Q: The target is a nitrogenase-associated protein from Alphaproteobacteria, and the binder is a nanobody.

Target sequence: MTEVIFYGLSGCTANAKQKLQLQAAGHTLVERDLAVEPLTAETLRPFFEDRPVEDWFNRRAAAVKTGAVKPDELDEESALAALLADRDLIRRPLLQVGADRKAGFDPNTLHAWIGLTASGESCDDKHSRGTCDHGHHHFPKQG

Starting design: DVQLVESGGGLVQPGGSLRLSCAASESIANVFLLAWYRQGPGEQRELVAVILDNGGTDYADSVKGRFTISRDNAKNMVYLLMSNLRPEDTAVYYCNRSSKGPWGQGTQVTVSS

This is the structural model for those sequences.
């Protein structure tokens, strides 16, 4: 059981499902709205850890799906500026537990990190969960 | 493939204002990100402001509240309105669609103290 700060967007059905999964695992949520959160490049950058810039973007955003965003042409500074200029582009949810920050909802990573199975259930559910997408509410749930 | 030509630089006193222009050789309507960068004497190039195709903007902390980026897709222009200029704003200013280049000639802004 841990306190998880969950940064998501209102109306995102995948975020709603992800919050329920975290609560079922026994975690307490503090919810933040990405649209209005006073993020800066300095507060946003740690959520992406050592992942390449292309992984910082919401893969379901129109600009990403059409190829308008070309991550290979962005450095970290311009990528962060783009994400702050349009919060819908941020890969979500952003999750924070103490000093640890992560982006996206990868069930295997989250299970290893903080646990994601409901109390009394078997660990090691190998099926992945979807991530939230702008304008699209379905994701592959299983890997 | 878009050529971007910067202009409008010059010598200005602290506290002054200046508007930089960036003329594109072809349509910028479908260009996702356009930005201004600057490079001061002996410094690395840094991002100053971005503007997205949907009008979203972001600024470096050092220029927030003083600089305004805009784009005019009909004229294929990007602008940087700079106000309350300080000596530390002295740099060559570049317009680009990519942080990795290629870079144009830039336009020199000098703020004399």
């Amino acid at each position: 059981m841990t306190e998880v700060i969950f940064y998501g967007l209102s109306g995102c059905t995948a975020n709603a499902k992800q919050k329920l999964q975290l609560q079922a695992a026994g975690h307490t949520l503090v919810e933040r709205d990405l649209a209005v959160e006073p993020l800066t490049a300095e507060t946003l950058r740690p959520f992406f850890e050592d992942r390449p810039v292309e992984d910082w973007f919401n893969r379901r955003a129109a600009a990403v799906k059409t190829g308008a965003v070309k991550p290979d042409e962005l450095d970290e500074e311009s990528a962060l500026a783009a994400l702050l200029a349009d919060r819908d582009l941020i890969r979500r949810p952003l999750l924070q537990v103490g000093a640890d920050r992560k982006a996206g909802f990868d069930p295997n990573t989250l299970h290893a990190w903080i646990g994601l199975t409901a109390s009394g259930e078997s660990c090691d559910d190998k099926h992945s969960r979807g991530t939230c997408d702008h304008g699209h509410h379905h994701f592959p749930k299983q890997g | 493939d878009v050529q971007l030509v910067e202009s409008g630089g010059g010598l200005v006193q602290p506290g002054g204002s200046l508007r930089l222009s960036c003329a594109a050789s072809e349509s910028i309507a479908n260009v996702f990100l356009l930005a201004w960068y600057r490079q001061g004497p002996g410094e690395q190039r840094e991002l100053v402001a971005v503007i997205l195709d949907n009008g979203g903007t972001d600024y470096a902390d050092s220029v927030k509240g003083r600089f305004t980026i805009s784009r005019d897709n009909a004229k294929n222009m990007v602008y940087l309105l700079m106000s309350n200029l300080r000596p530390e704003d002295t740099a060559v200013y570049y317009c680009n669609r990519s942080s990795k280049g290629p870079w144009g000639q830039g336009t020199q802004v000098t703020v004399s103290s």

How does the nanobody sit on its target?

A: The structures and the effects of edits are all computed, with no experimental measurement behind them. Numbering runs sequentially along each chain, without an antibody scheme.

The binder's CDR1 and CDR2 loops cover an alanine-rich, largely helical surface. Binder Phe32 lies against target Ala63, Ala68, Val69, Ala82 and Leu89, while binder Leu33, Val50, Leu52 and Asp58 cover target Ala81, Ala82, Leu84 and Ala85. In CDR3, Ser98, Ser99 and Lys100 hydrogen-bond to the target's backbone between Asp72 and Asp75.

Q: What happens on changing binder threonine 57 to tyrosine?

A: Predicted binding is much weaker. Thr57, in CDR2, only grazes target Ala85, and with tyrosine the nanobody cannot be placed reliably. The ring may be too bulky here, but there are no dependable contacts to confirm that.

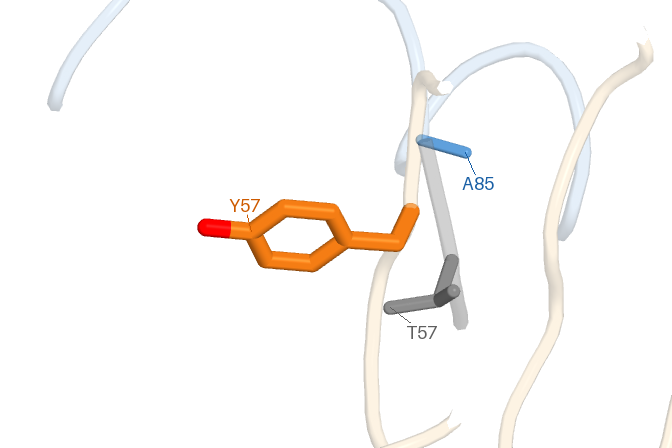
Threonine 57 to tyrosine near target Ala85, with the old side chain gray, the new one orange and target residues blue. Throughout, dashed lines are the polar contacts of just the one model drawn; a bond that most other predictions lack is treated as absent in the text.

Q: And serine 98 to histidine, in CDR3?

A: This mutant scores below the starting design, which remains the running best. Ser98 hydrogen-bonds to the backbone of target Glu73, whereas the histidine mutant has no trustworthy modelled arrangement. Perhaps the ring cannot stand in for a small hydroxyl so near the backbone.

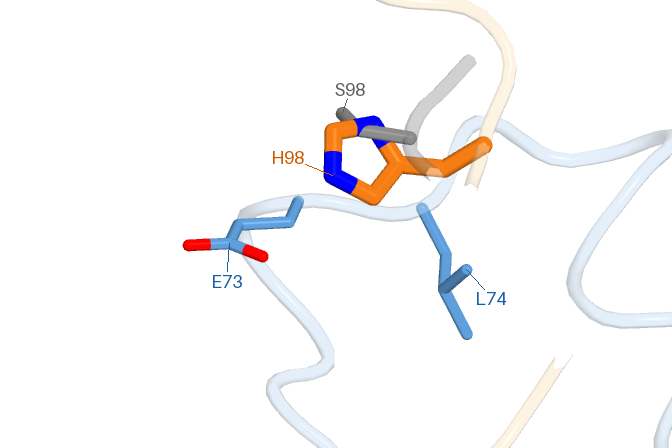
Serine 98 to histidine, with target Glu73 and Leu74.

Q: What about serine 98 to threonine together with serine 99 to proline?

A: The pair is predicted to be advantageous, and both edits enter the running best. Thr98 keeps a hydroxyl and the bond to target Glu73. Pro99 gives up serine's hydrogen bonds to target Asp75 and Ser78, and rests against target Leu74 and Asp75. Proline may stiffen the loop while supplying nonpolar surface, though neither edit can be credited alone.

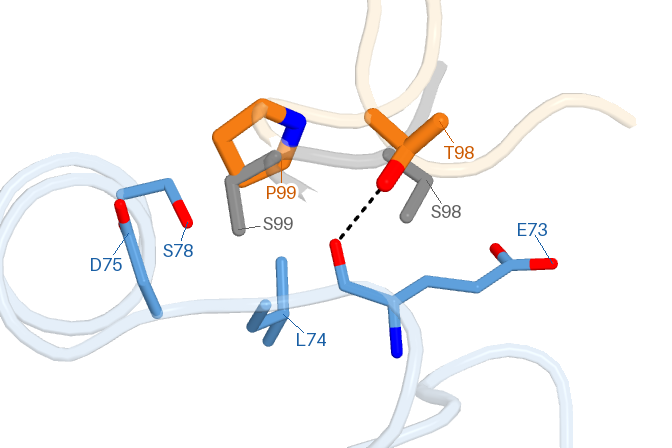
Serine 98 to threonine and serine 99 to proline, with target Glu73, Leu74, Asp75 and Ser78.

Q: From there, how do threonine 98 to isoleucine and proline 99 to asparagine fare?

A: Predicted affinity decreases, so Thr98 and Pro99 stay. Isoleucine has no hydroxyl to offer target Glu73 and merely brushes target Ser78. Asn99 meets target Asp75 but not Leu74. Elsewhere, binder Lys100 loses its bond to the backbone of target Asp72, and binder Asp58 loses contact with target Ala81, suggesting that the disturbance spreads.

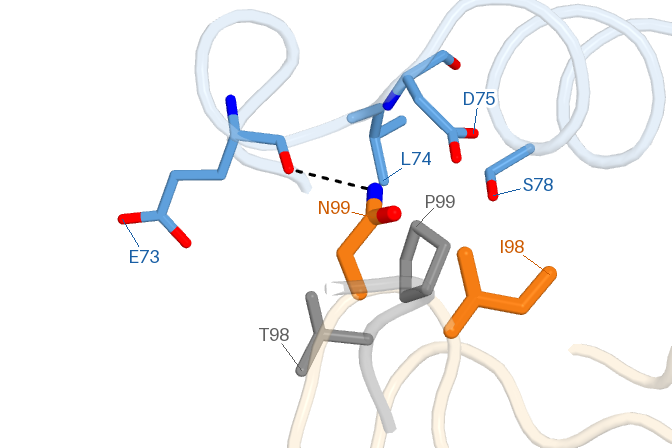
Threonine 98 to isoleucine and proline 99 to asparagine, with target Glu73, Leu74, Asp75 and Ser78.

Q: What does aspartate 53 to phenylalanine do in CDR2?

A: It gives a better predicted binder, which becomes the running best. Asp53 has no consistent partner on the target, but Phe53 lies against target Ala63 and Ala68, whose methyl groups suit a nonpolar ring. Binder Phe32 gives up target Ala63, while binder Leu33 gains contact with target Ala82. The benefit probably comes from covering this hydrophobic patch more fully.

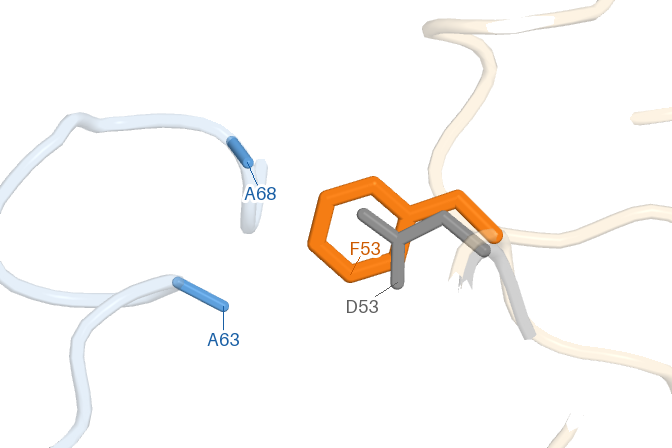
Aspartate 53 to phenylalanine, with target Ala63 and Ala68.

Q: How about threonine 57 to methionine with proline 99 to serine?

A: Together they are predicted to be very damaging, and neither is kept. Met57, like threonine, hardly reaches target Ala85. Ser99 hydrogen-bonds to target Glu73 and Asp75, but proline's contact with target Leu74 disappears, as does the bond from binder Thr98 to target Glu73. New hydrogen bonds evidently do not guarantee a better prediction, although either edit could be responsible.

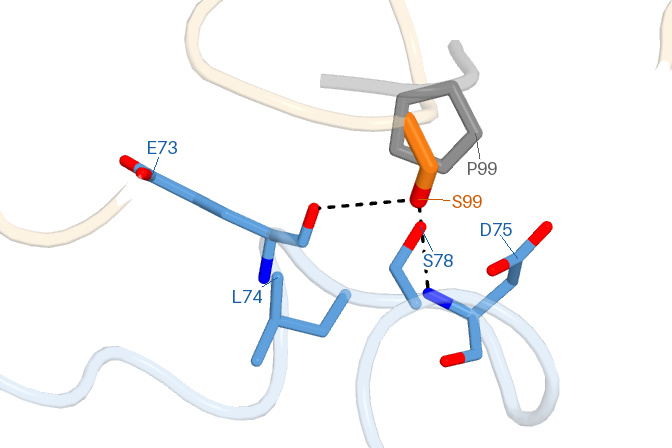
Proline 99 to serine, with target Glu73, Leu74, Asp75 and Ser78.

Q: And aspartate 58 to tyrosine, in CDR2?

A: Predicted affinity increases, and Tyr58 joins the running best. Aspartate sits against target Ala81 and Ala85, while tyrosine meets Ala81 and Leu84. An uncharged ring plausibly suits this nonpolar helix face better than a carboxylate, which is costly to remove from water. The gain comes even though binder Leu33 loosens its contact with target Ala82.

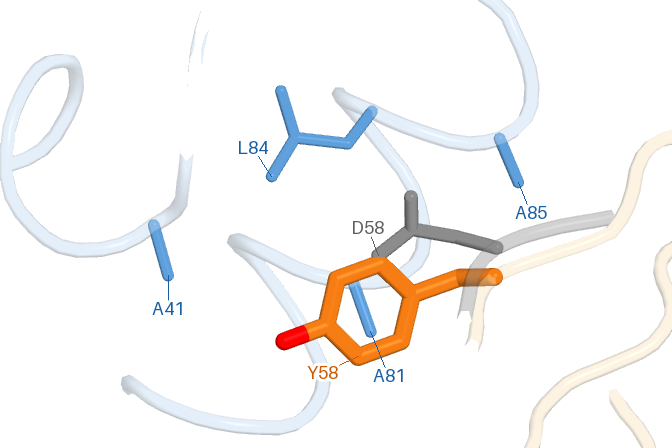
Aspartate 58 to tyrosine, with target Ala41, Ala81, Leu84 and Ala85.

Q: What if tyrosine 58 to aspartate is combined with threonine 98 to glycine?

A: That mutant scores far below the running best. Its position on the target is uncertain, so new contacts cannot be read. It removes both the ring lying on target Ala81 and Leu84 and the hydroxyl facing target Glu73, and glycine may also make CDR3 floppier.

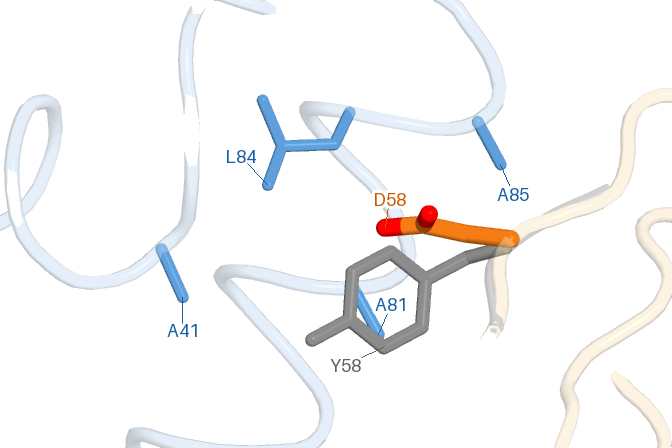
Tyrosine 58 to aspartate, laid onto the earlier design's pose, with target Ala41, Ala81, Leu84 and Ala85.

Q: What about tyrosine 58 to asparagine alone?

A: The edit is predicted to be tolerated, with no clear gain, so tyrosine stays. Asn58 keeps the contacts with target Ala81 and Leu84 and adds Ala85, and binder Leu33 settles back against target Ala82. Since asparagine resembles an uncharged aspartate, tyrosine's advantage may owe more to losing the charge than to gaining a ring.

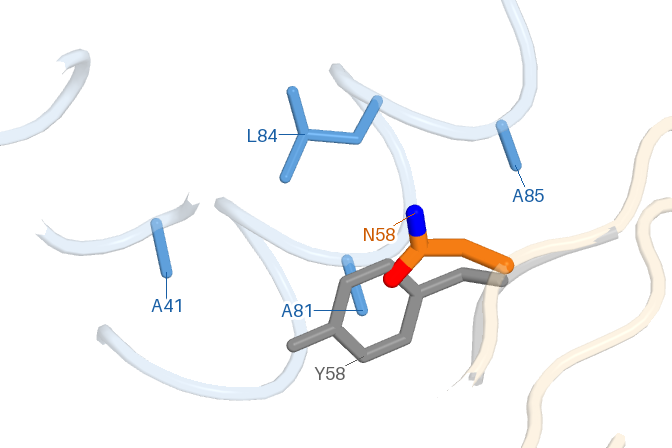
Tyrosine 58 to asparagine, with target Ala41, Ala81, Leu84 and Ala85.

Q: In CDR1, what comes of leucine 33 to phenylalanine?

A: Predicted binding is about the same, and leucine is retained. Leu33 only skims target Leu74, Ser78 and Ala82, whereas the larger ring presses against them. Binder Tyr37 gains a hydrogen bond to target Ser78, but binder Val50 loses target Ala81, so the gains and the loss may cancel.

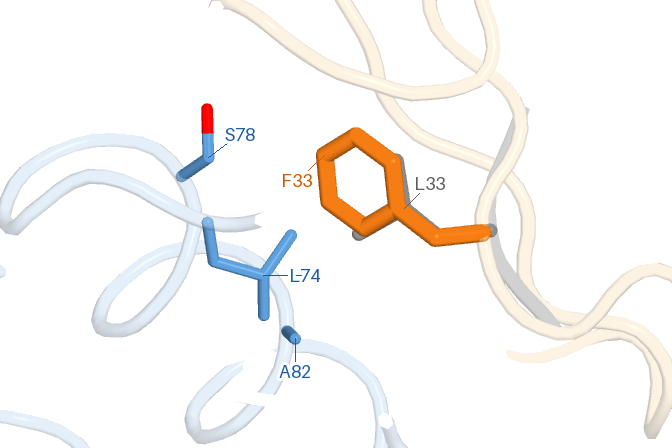
Leucine 33 to phenylalanine, with target Leu74, Ser78 and Ala82.

Q: How does tyrosine 58 to threonine compare?

A: It is a poorer predicted binder than the running best. Thr58 touches target Ala81 and Ala85 and hydrogen-bonds to their backbone, but lacks the contact with target Leu84 that tyrosine and asparagine share. Being uncharged therefore seems insufficient, and reaching that leucine may matter too.

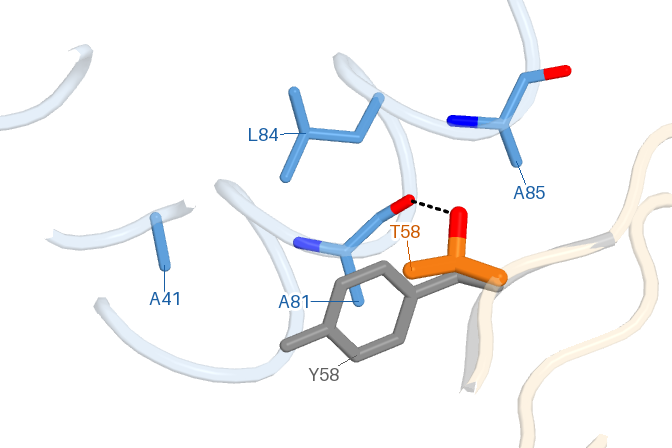
Tyrosine 58 to threonine, with target Ala41, Ala81, Leu84 and Ala85.

Q: And tyrosine 58 to lysine?

A: Predicted affinity decreases sharply, so Tyr58 remains. No reliable arrangement emerges to show what replaces its contacts with target Ala81 and Leu84. Taken with aspartate, the result suggests that this nonpolar spot disfavors a charge of either sign.

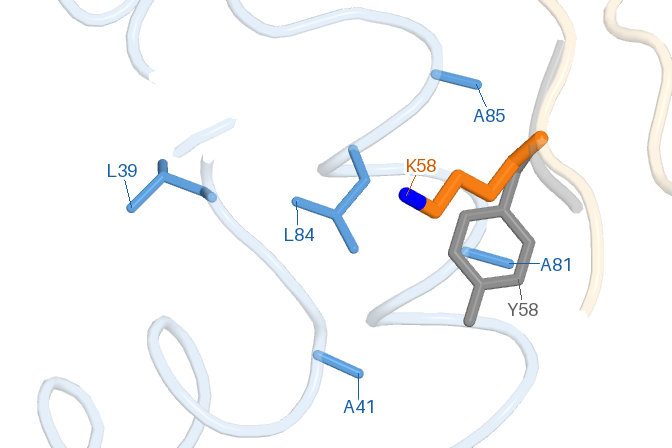
Tyrosine 58 to lysine, with target Leu39, Ala41, Ala81, Leu84 and Ala85.

Q: What about tyrosine 58 to tryptophan plus proline 99 to arginine?

A: This mutant scores about level with the running best and is not carried forward. Trp58 covers target Ala81 and Leu84, as tyrosine does, plus Ala85. Arg99 trades proline's contacts with target Leu74, Asp75 and Ser78 for a salt bridge to target Glu77, and binder Thr98 loses its bond to target Glu73. Each edit might be neutral, or one might offset the other.

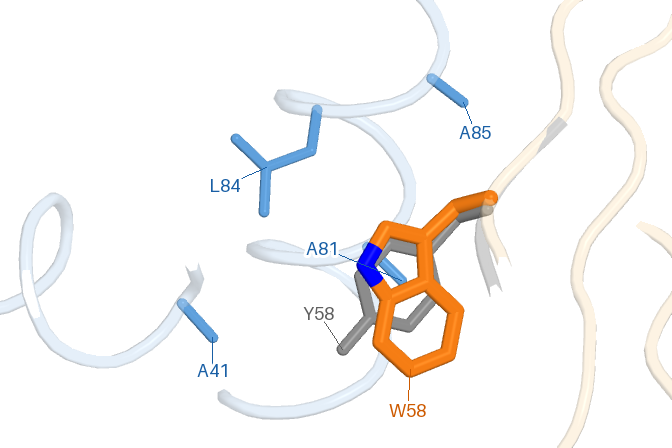
Tyrosine 58 to tryptophan, with target Ala41, Ala81, Leu84 and Ala85.

Q: What follows from leucine 52 to proline with tyrosine 58 to phenylalanine?

A: Predicted binding is far weaker, and both edits are dropped. The modelled complex is too uncertain to give contacts. Phenylalanine preserves tyrosine's ring, whereas proline removes the leucine lying on target Ala82 and Ala85 and may distort CDR2. That makes proline the likelier cause, but the pair cannot establish it.

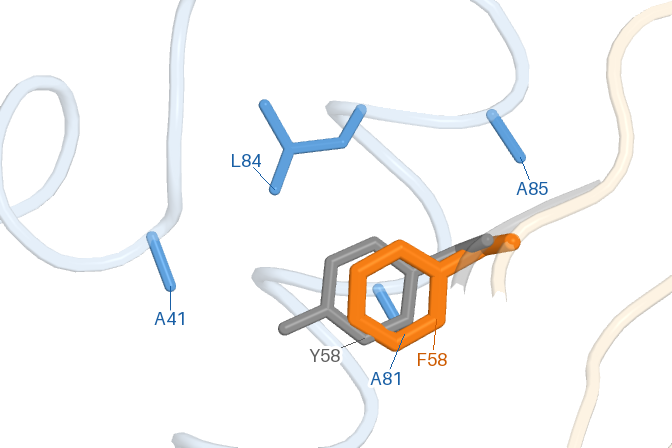
Tyrosine 58 to phenylalanine, with target Ala41, Ala81, Leu84 and Ala85.

Q: And asparagine 54 to leucine, in CDR2?

A: Predicted affinity is essentially unchanged, and Asn54 stays. Its hydrogen bond to target Asp86 is lost, and leucine finds no lasting contact in exchange, so that bond appears to contribute little.

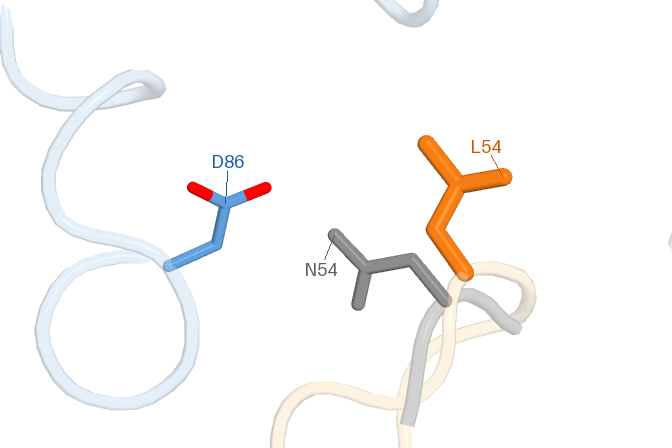
Asparagine 54 to leucine, with target Asp86.

Q: Which design is best overall?

A: It is the one carrying aspartate 53 to phenylalanine, aspartate 58 to tyrosine, serine 98 to threonine and serine 99 to proline. It is a far better predicted binder than the start, with a confidently modelled interface.

Final design: DVQLVESGGGLVQPGGSLRLSCAASESIANVFLLAWYRQGPGEQRELVAVILFNGGTYYADSVKGRFTISRDNAKNMVYLLMSNLRPEDTAVYYCNRTPKGPWGQGTQVTVSS

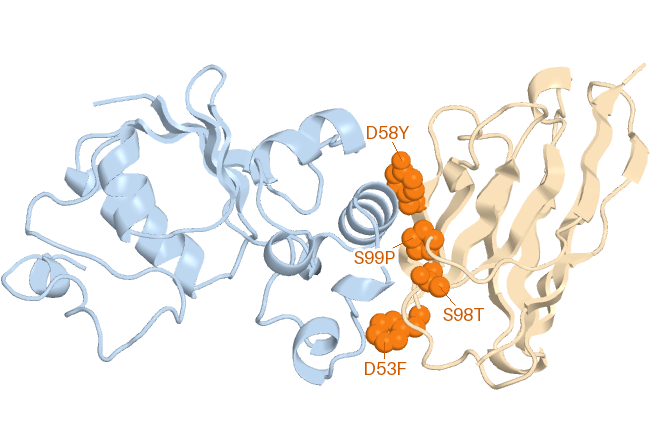
The whole final complex, with the target pale blue, the binder pale orange and side chains that differ from the start as orange spheres.

Q: What does this target want from a binder?

A: The predictions favor nonpolar cover for its alanine-rich surface: binder Phe32 and Phe53 around target Ala68, and binder Val50 and Leu52 along target Ala81, Ala82 and Ala85. At binder position 58, they favor an uncharged side chain that reaches target Leu84, such as tyrosine or asparagine. In CDR3, they favor Thr98 paired with Pro99, giving a small hydroxyl for the backbone of target Glu73 and a compact ring against target Leu74, while binder Lys100 bonds to the backbone of target Asp72. Binder positions 33 and 54 allow some latitude.

The edits to avoid, by these predictions, are a charge or threonine at binder position 58, tyrosine at 57 and histidine at 98. Removing the hydroxyl at 98, or placing methionine at 57 or proline at 52, also looks unfavorable, though those warnings rest largely on paired edits.